# Editing a nanobody against a nuclear transport factor 2 family protein

The target, a nuclear transport factor 2 family protein from Cytophagales: MKLLLLVATTTLLSLLARPARAQNPTPEQLVQQQVDGWNAHDAAAFAAPYADTTALYIYPNQVLKRFKTHDDLQAYYASLFKANPRLHCEVANKMVLKNTVILHEKITGLANRPDSQSLVIYRVEQGKIVSVRFVLD

The starting nanobody, numbered sequentially along its chain: QVQLVESGGGLVQAGGSLRLSCAASGSLRYIKYMGWYRQAPGKERELVAAITLLGGSTYYADSVKGRFTISRDNAKNTVYLQMNSLKPEDTAVYYCAAFSLQDQGFYWGQGTQVTVSS

Backbone model:
């Protein structure tokens, strides 16, 4: 009866070990998750695909901001969403090459500021967004 | 660390034109855009027009679209606002502004008065 026990345990482990579709998201899916969080004004959902120590740059390497912790990143965007209740990101175009995602982002709803657009370069490592580079308009 | 000097304001009759200039000096490294805000007595300062420093993309408030044109001379670090078909409701102090990404905030000029008589 060793074969029946092996079949039963293999089937159970296979069901328990199967990744849900959201457990191992692609770089494109991680970047889309933060776009969806931005448009929902949900700082926790926005921050979820980001690494603990993410950095923001002005292309190519001018440091704009370094987040020391994931909580710092989440709090920063929570404040942004609160100050800008009409904030919206339209993705006009997208390019994907392995762990690099580039979006043409159009930002509207900034309070008393002009609409904005940029190319935004996302790098993904170990299933998290680790850096963001803005190619300014 | 950024200084902005406006010129070109004054008194003009309705239907007339004025051209505002804003000369920028200092460090522009983190400046995303320059533009013009205006403030009428008893009102909040509002965005009129803006231009991005790298790409030169422009924005206009709905109240000035088709009448005002923003432009930039990169060699002189100067931004211009051509104001045509002026109306009495355009009467305000016009402020040059530069938005800093680093500070998430503005540098302001001293303001220049524009008065449009009916």

All structures and binding outcomes here were predicted by a model, not measured.

## 1. Positions 52, 57 and 99

The first mutant put asparagine in place of Thr52, lysine in place of Ser57 and alanine in place of Phe99. In the starting design, which served as the reference, Thr52 and Ser57 hydrogen-bonded to target Asp137, and Phe99 lay against target Arg113.

Predicted binding after these edits was greatly reduced. The model could not place the binder reliably, perhaps because two anchoring points were disturbed together.

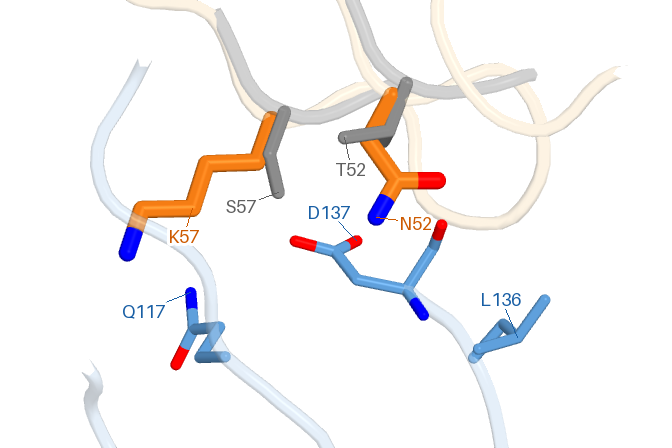
Asn52 and Lys57 overlaid on the reference pose near target Leu136 and Asp137, with old side chains gray, new ones orange and target residues blue. Each close-up shows one of several predicted models, with close polar atoms joined by dashes; only those that persist from model to model count as bonds in the text.

## 2. Positions 54 and 106

Arginine was tried in place of Leu54, which touched target Leu136, with aspartate in place of Phe106, which grazed target Arg113. Binding dropped sharply, per the model.

Arg54 kept the Leu136 contact and Asp106 formed a salt bridge with Arg113, while binder Leu101 traded target Ile58 for Phe134. These contacts did not readily explain the loss.

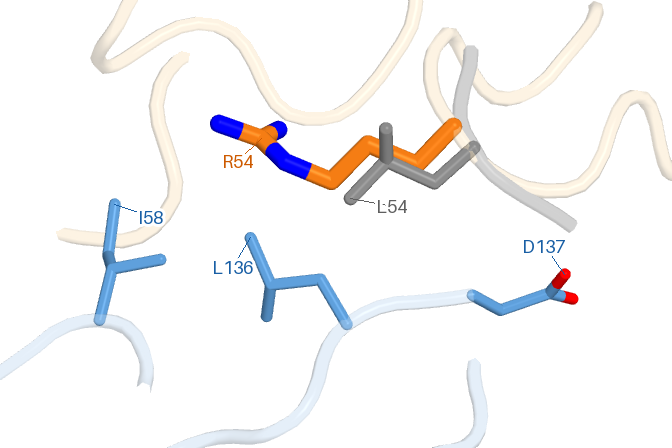
Arginine in place of Leu54, with target Ile58, Leu136 and Asp137.

## 3. Positions 32, 33 and 59

Here glutamate was examined in place of Lys32, with asparagine in place of Tyr33 and tryptophan in place of Tyr59. The lysine had hydrogen-bonded to target Ser116, and both tyrosines had rested against target Pro114. Predicted binding was greatly diminished.

The binder adopted a different pose, with Glu32 pairing with target Lys65, and Asn33 and Trp59 meeting target Gln62. Aromatic rings stack well against proline, so changing both tyrosines may have undermined the original arrangement.

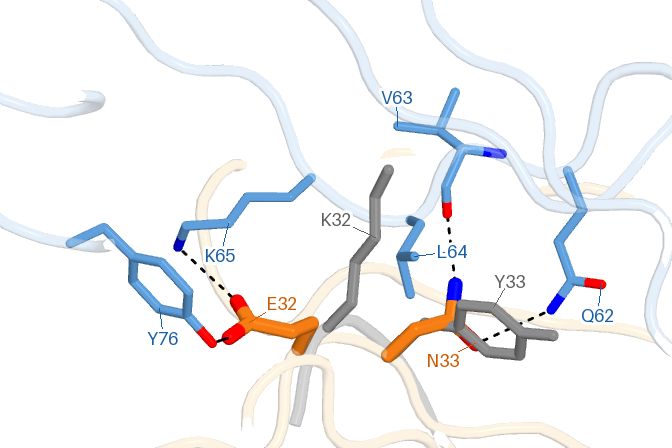
Glu32 and Asn33 near target Gln62, Lys65 and Tyr76, with the reference overlaid on the mutant's pose.

## 4. Positions 32, 55 and 104

Serine in place of Lys32, histidine in place of Gly55 and valine in place of Gln104 were evaluated together. Lys32 had bonded to target Ser116, Gly55 had shared a backbone hydrogen bond with target Asp137, and Gln104 had brushed target Tyr76 and Arg113. The prediction was strongly unfavorable.

The pose shifted. Ser32 found no lasting partner, His55 bonded to the backbone of target Leu136, and Val104 stayed peripheral. Serine may have lacked the reach of lysine.

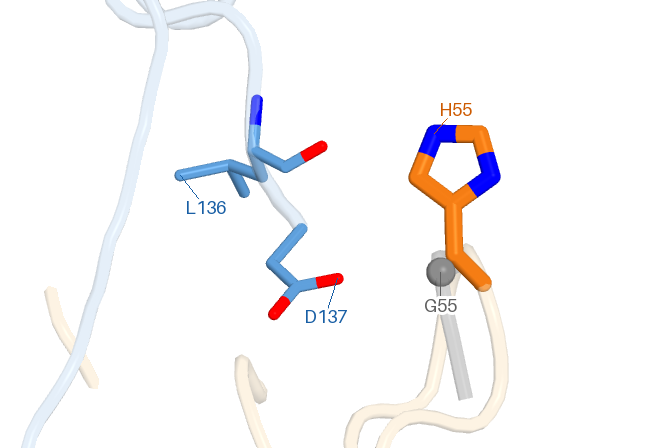
Histidine in place of Gly55, with target Leu136 and Asp137.

## 5. Positions 30, 55 and 104

This mutant had proline in place of Tyr30, leucine in place of Gly55 and tyrosine in place of Gln104. Tyr30 had contacted target Ile58, Gln62 and Val63, Gly55 had bonded to target Asp137, and Gln104 had made only glancing contacts. With these edits, predicted binding went down.

Leu55 kept the backbone bond, and Tyr104 reached target Leu80 and Arg113, but Pro30 only skimmed Gln62. Losing the aromatic ring at position 30 may have outweighed the additions.

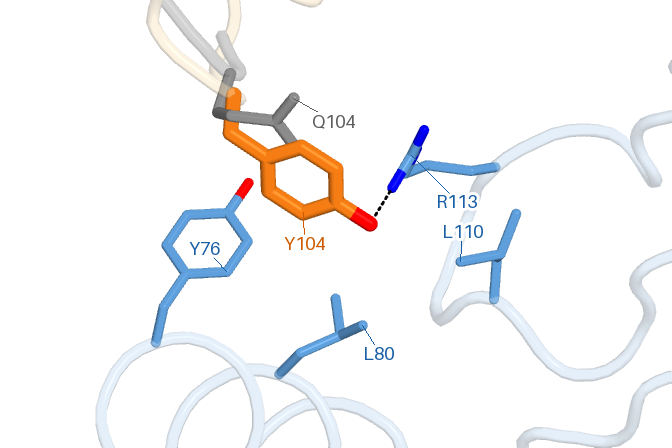
Tyrosine in place of Gln104, with target Tyr76, Leu80 and Arg113.

## 6. Positions 33, 54 and 101

Isoleucine went in place of Tyr33, serine in place of Leu54 and alanine in place of Leu101. On the target, the tyrosine had touched Pro114, both leucines had touched Leu136, and the second also reached Ile58. Modeling suggested that the binder lost much of its affinity.

In a different pose, Ile33 met target Ile58 and Leu64, Ala101 met target Phe134, and Ser54 had no stable contact. The smaller side chains probably offered too little nonpolar surface to hold the original position.

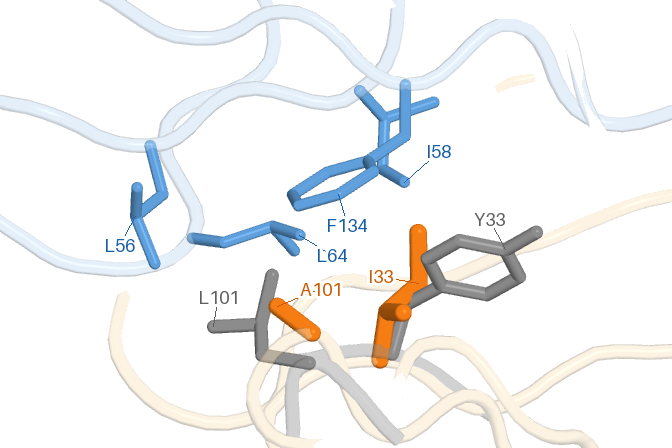
Ala101 and Ile33 near target Ile58, Leu64 and Phe134, with the reference overlaid on the mutant's pose.

## 7. Positions 55, 59 and 101

The edits were arginine in place of Gly55, asparagine in place of Tyr59 and isoleucine in place of Leu101. The old residues had engaged target Asp137, Pro114 and the Ile58–Leu136 patch, respectively.

Predicted binding afterward was much reduced. No dependable pose emerged, though removing a ring from Pro114 was one plausible cause.

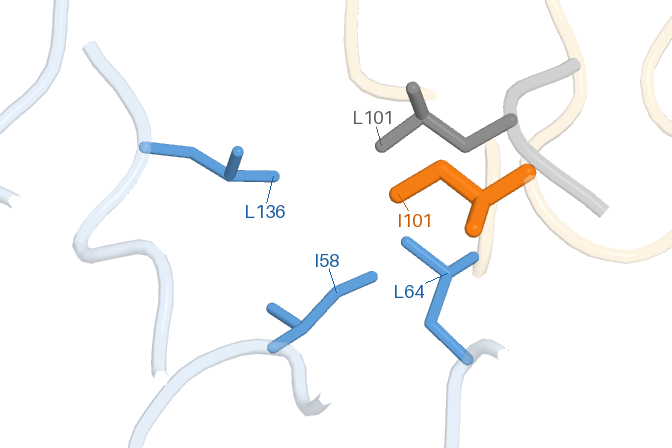
Isoleucine in place of Leu101, overlaid on the reference pose near target Ile58, Leu64 and Leu136.

## 8. Positions 33 and 99

Serine was tried in place of Tyr33, beside target Pro114, with tyrosine in place of Phe99, beside target Arg113. Binding fell steeply, according to the model.

The binder's placement was uncertain. Serine probably could not cover the proline as tyrosine had, but neither edit was tested alone.

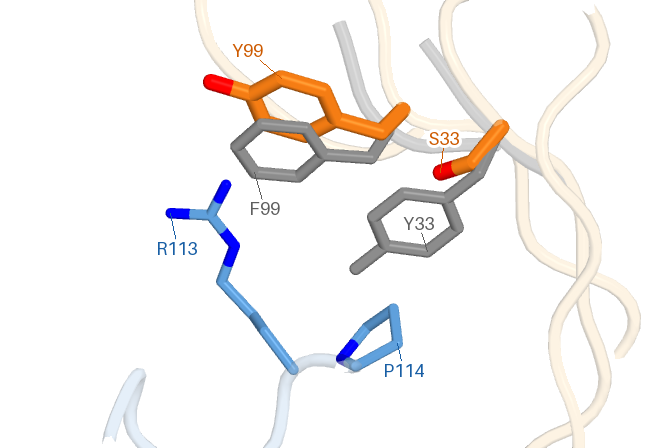
Ser33 and Tyr99 overlaid on the reference pose near target Arg113 and Pro114.

## 9. Positions 53, 56 and 59

Examined here were glycine in place of Leu53, asparagine in place of Gly56 and lysine in place of Tyr59. Leu53 and Gly56 had scarcely reached target Asp137, whereas Tyr59 had leaned on target Pro114. Computed binding was severely diminished.

The model settled on no clear arrangement. Either the missing ring or altered loop flexibility, from adding one glycine and removing another, could have contributed.

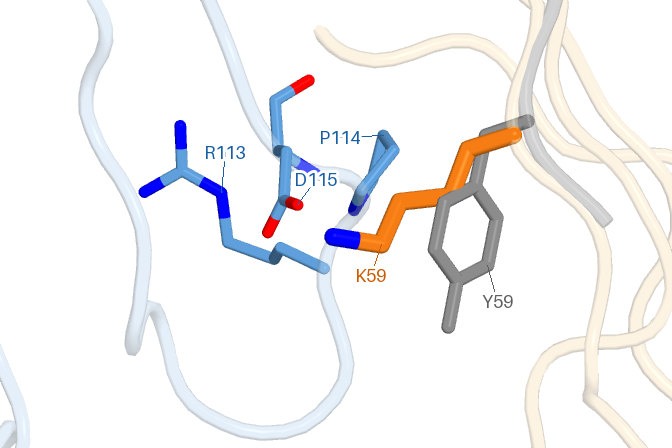
Lysine in place of Tyr59, overlaid on the reference pose near target Arg113, Pro114 and Asp115.

## 10. Positions 30 and 57

Threonine in place of Tyr30 was evaluated with lysine in place of Ser57. Tyr30 had contacted target Ile58, Gln62 and Val63, and Ser57 had bonded to target Asp137. The model's call was strongly unfavorable.

The new contacts were too uncertain to read. Although lysine complements aspartate in charge, it may have been too long to reproduce serine's hydrogen bond.

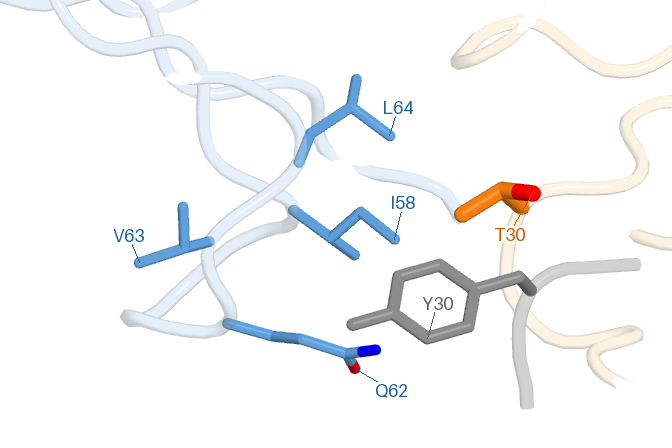
Threonine in place of Tyr30, with target Ile58, Gln62 and Val63.

## 11. Positions 33 and 101

This mutant carried leucine in place of Tyr33, a partner of target Pro114, and isoleucine in place of Leu101, a partner of target Ile58 and Leu136. Expected binding went far down.

No trustworthy pose was found. Both replacements were hydrophobic, suggesting that shape also mattered at one or both sites.

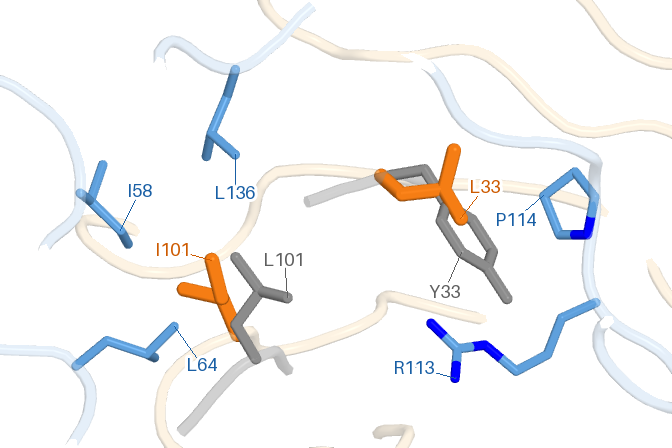
Ile101 and Leu33 overlaid on the reference pose near target Ile58, Pro114 and Leu136.

## 12. Positions 33 and 53

Glutamine went in place of Tyr33, which rested on target Pro114, and phenylalanine in place of Leu53, which grazed target Asp137. Modeling suggested a large loss of affinity.

The binding geometry was unresolved. Every mutant lacking Tyr33 had fared badly, pointing to a need for its ring, although each carried other edits too.

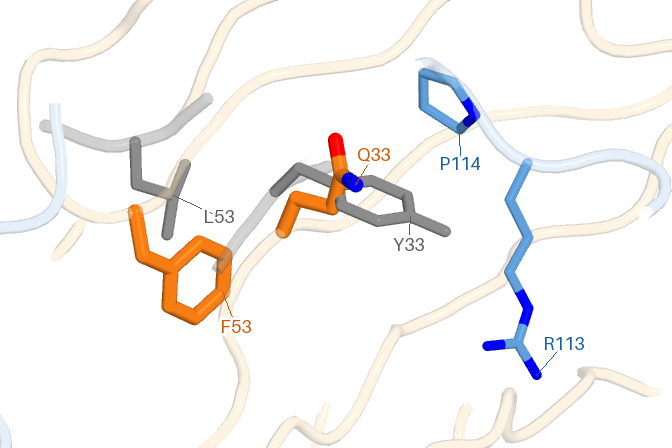
Gln33 and Phe53, with target Arg113 and Pro114.

## 13. Positions 29, 57 and 99

The edits were valine in place of Arg29, threonine in place of Ser57 and tyrosine in place of Phe99. The old residues had contacted target Gln62, Asp137 and Arg113, respectively. Predicted binding after these edits was improved, and this mutant became the reference.

Val29 and Thr57 kept their predecessors' contacts, while Tyr99 stayed against Arg113 and added a hydrogen bond to it. Binder Gln104 gained a bond to target Tyr76, and binder Leu101 exchanged target Ile58 for Leu64.

The gain plausibly came from adding hydrogen bonds while preserving the ring at 99 and the small hydroxyl side chain at 57. Tyr99 had also appeared in mutant 8, making Ser33 the likelier problem there.

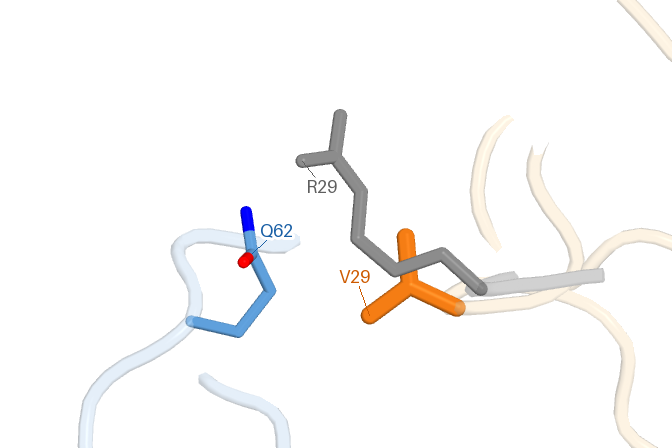
Valine in place of Arg29, with target Gln62.

## 14. Positions 54 and 101

On the new reference, arginine was tried in place of Leu54 and phenylalanine in place of Leu101. Both leucines had touched target Leu136, and Leu101 also met target Leu64. Binding rose, per the model, and both edits joined the reference.

Phe101 spanned target Ile58, Leu64, Phe134 and Leu136. Arg54 lay along target Leu136 and Asp137, although binder Thr52 lost its bond to the Asp137 backbone. The broad ring probably filled the hydrophobic patch better than leucine. Because mutant 2 also carried Arg54, its loss more likely reflected Asp106 or the different surrounding residues.

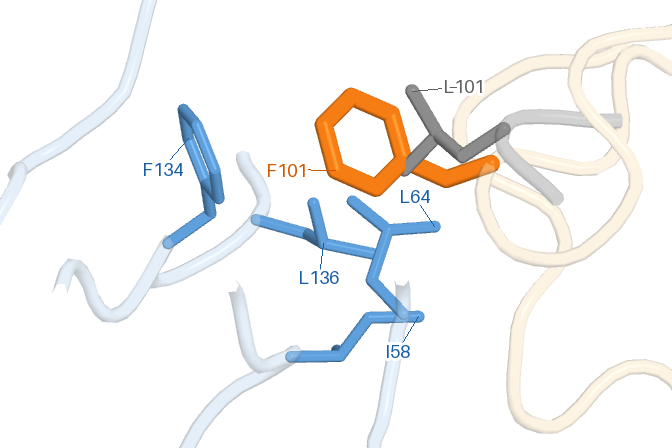
Phenylalanine in place of Leu101, with target Ile58, Leu64, Phe134 and Leu136.

## 15. Positions 52, 54 and 56

Here glutamine was examined in place of Thr52, with asparagine in place of Arg54 and lysine in place of Gly56. Thr52 had bonded to target Asp137, Arg54 had lain against it and target Leu136, and Gly56 had brushed it. Predicted binding was greatly diminished, so the reference stood.

No reliable placement emerged. Longer side chains at 52 and 56 may have crowded the binder loop around Asp137.

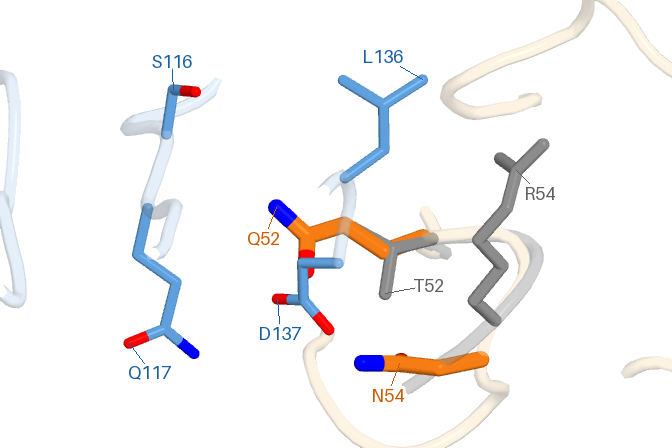
Asn54 and Gln52 overlaid on the reference pose near target Leu136 and Asp137.

## The resulting design

The best design was mutant 14, carrying Val29, Arg54, Thr57, Tyr99 and Phe101. Its interface was modeled with confidence, and its predicted binding was far better than that of the starting nanobody.

Its sequence: QVQLVESGGGLVQAGGSLRLSCAASGSLVYIKYMGWYRQAPGKERELVAAITLRGGTTYYADSVKGRFTISRDNAKNTVYLQMNSLKPEDTAVYYCAAYSFQDQGFYWGQGTQVTVSS

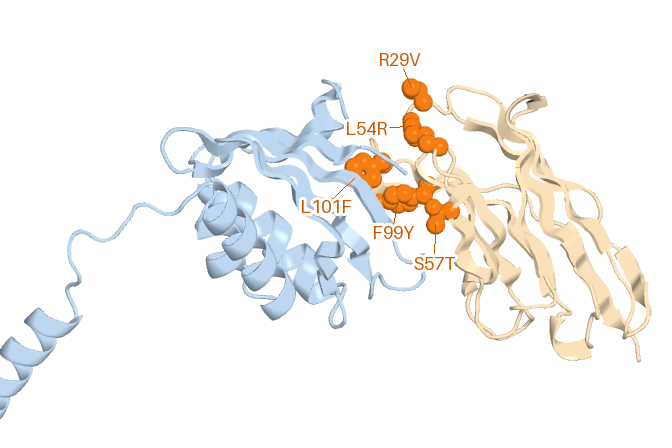
The final complex, with the target pale blue, the binder pale orange and side chains that differ from the start as orange spheres.

## What this target wants from a binder

Edits always came in groups, so preferences at single positions remain inferences.

Along the target loop from Asn112 to Pro114, the predictions favored aromatic rings: binder Tyr33 and Tyr59 against Pro114, and binder Tyr99 and Phe106 against Arg113. The nanobody's framework supported them, with Tyr37 and the backbones of Arg45 and Leu47 hydrogen-bonding to target Asn112.

For the target's hydrophobic patch of Ile58, Leu64, Phe134 and Leu136, they favored phenylalanine at binder position 101, with Tyr30 at its edge and a long side chain at 54. Around target Asp137, they favored small hydroxyl residues at binder positions 52 and 57, with glycines at 55 and 56. Binder Lys32 supplied a long hydrogen-bond donor for target Ser116 through Ser118.

The predictions disfavored mutants that replaced the tyrosines at 30, 33 or 59, shortened Lys32, put aspartate at 106, or brought bulky side chains to 52, 55, 56 or 57. They favored keeping existing contacts and extending them modestly, whereas a new salt bridge was no assurance of a gain.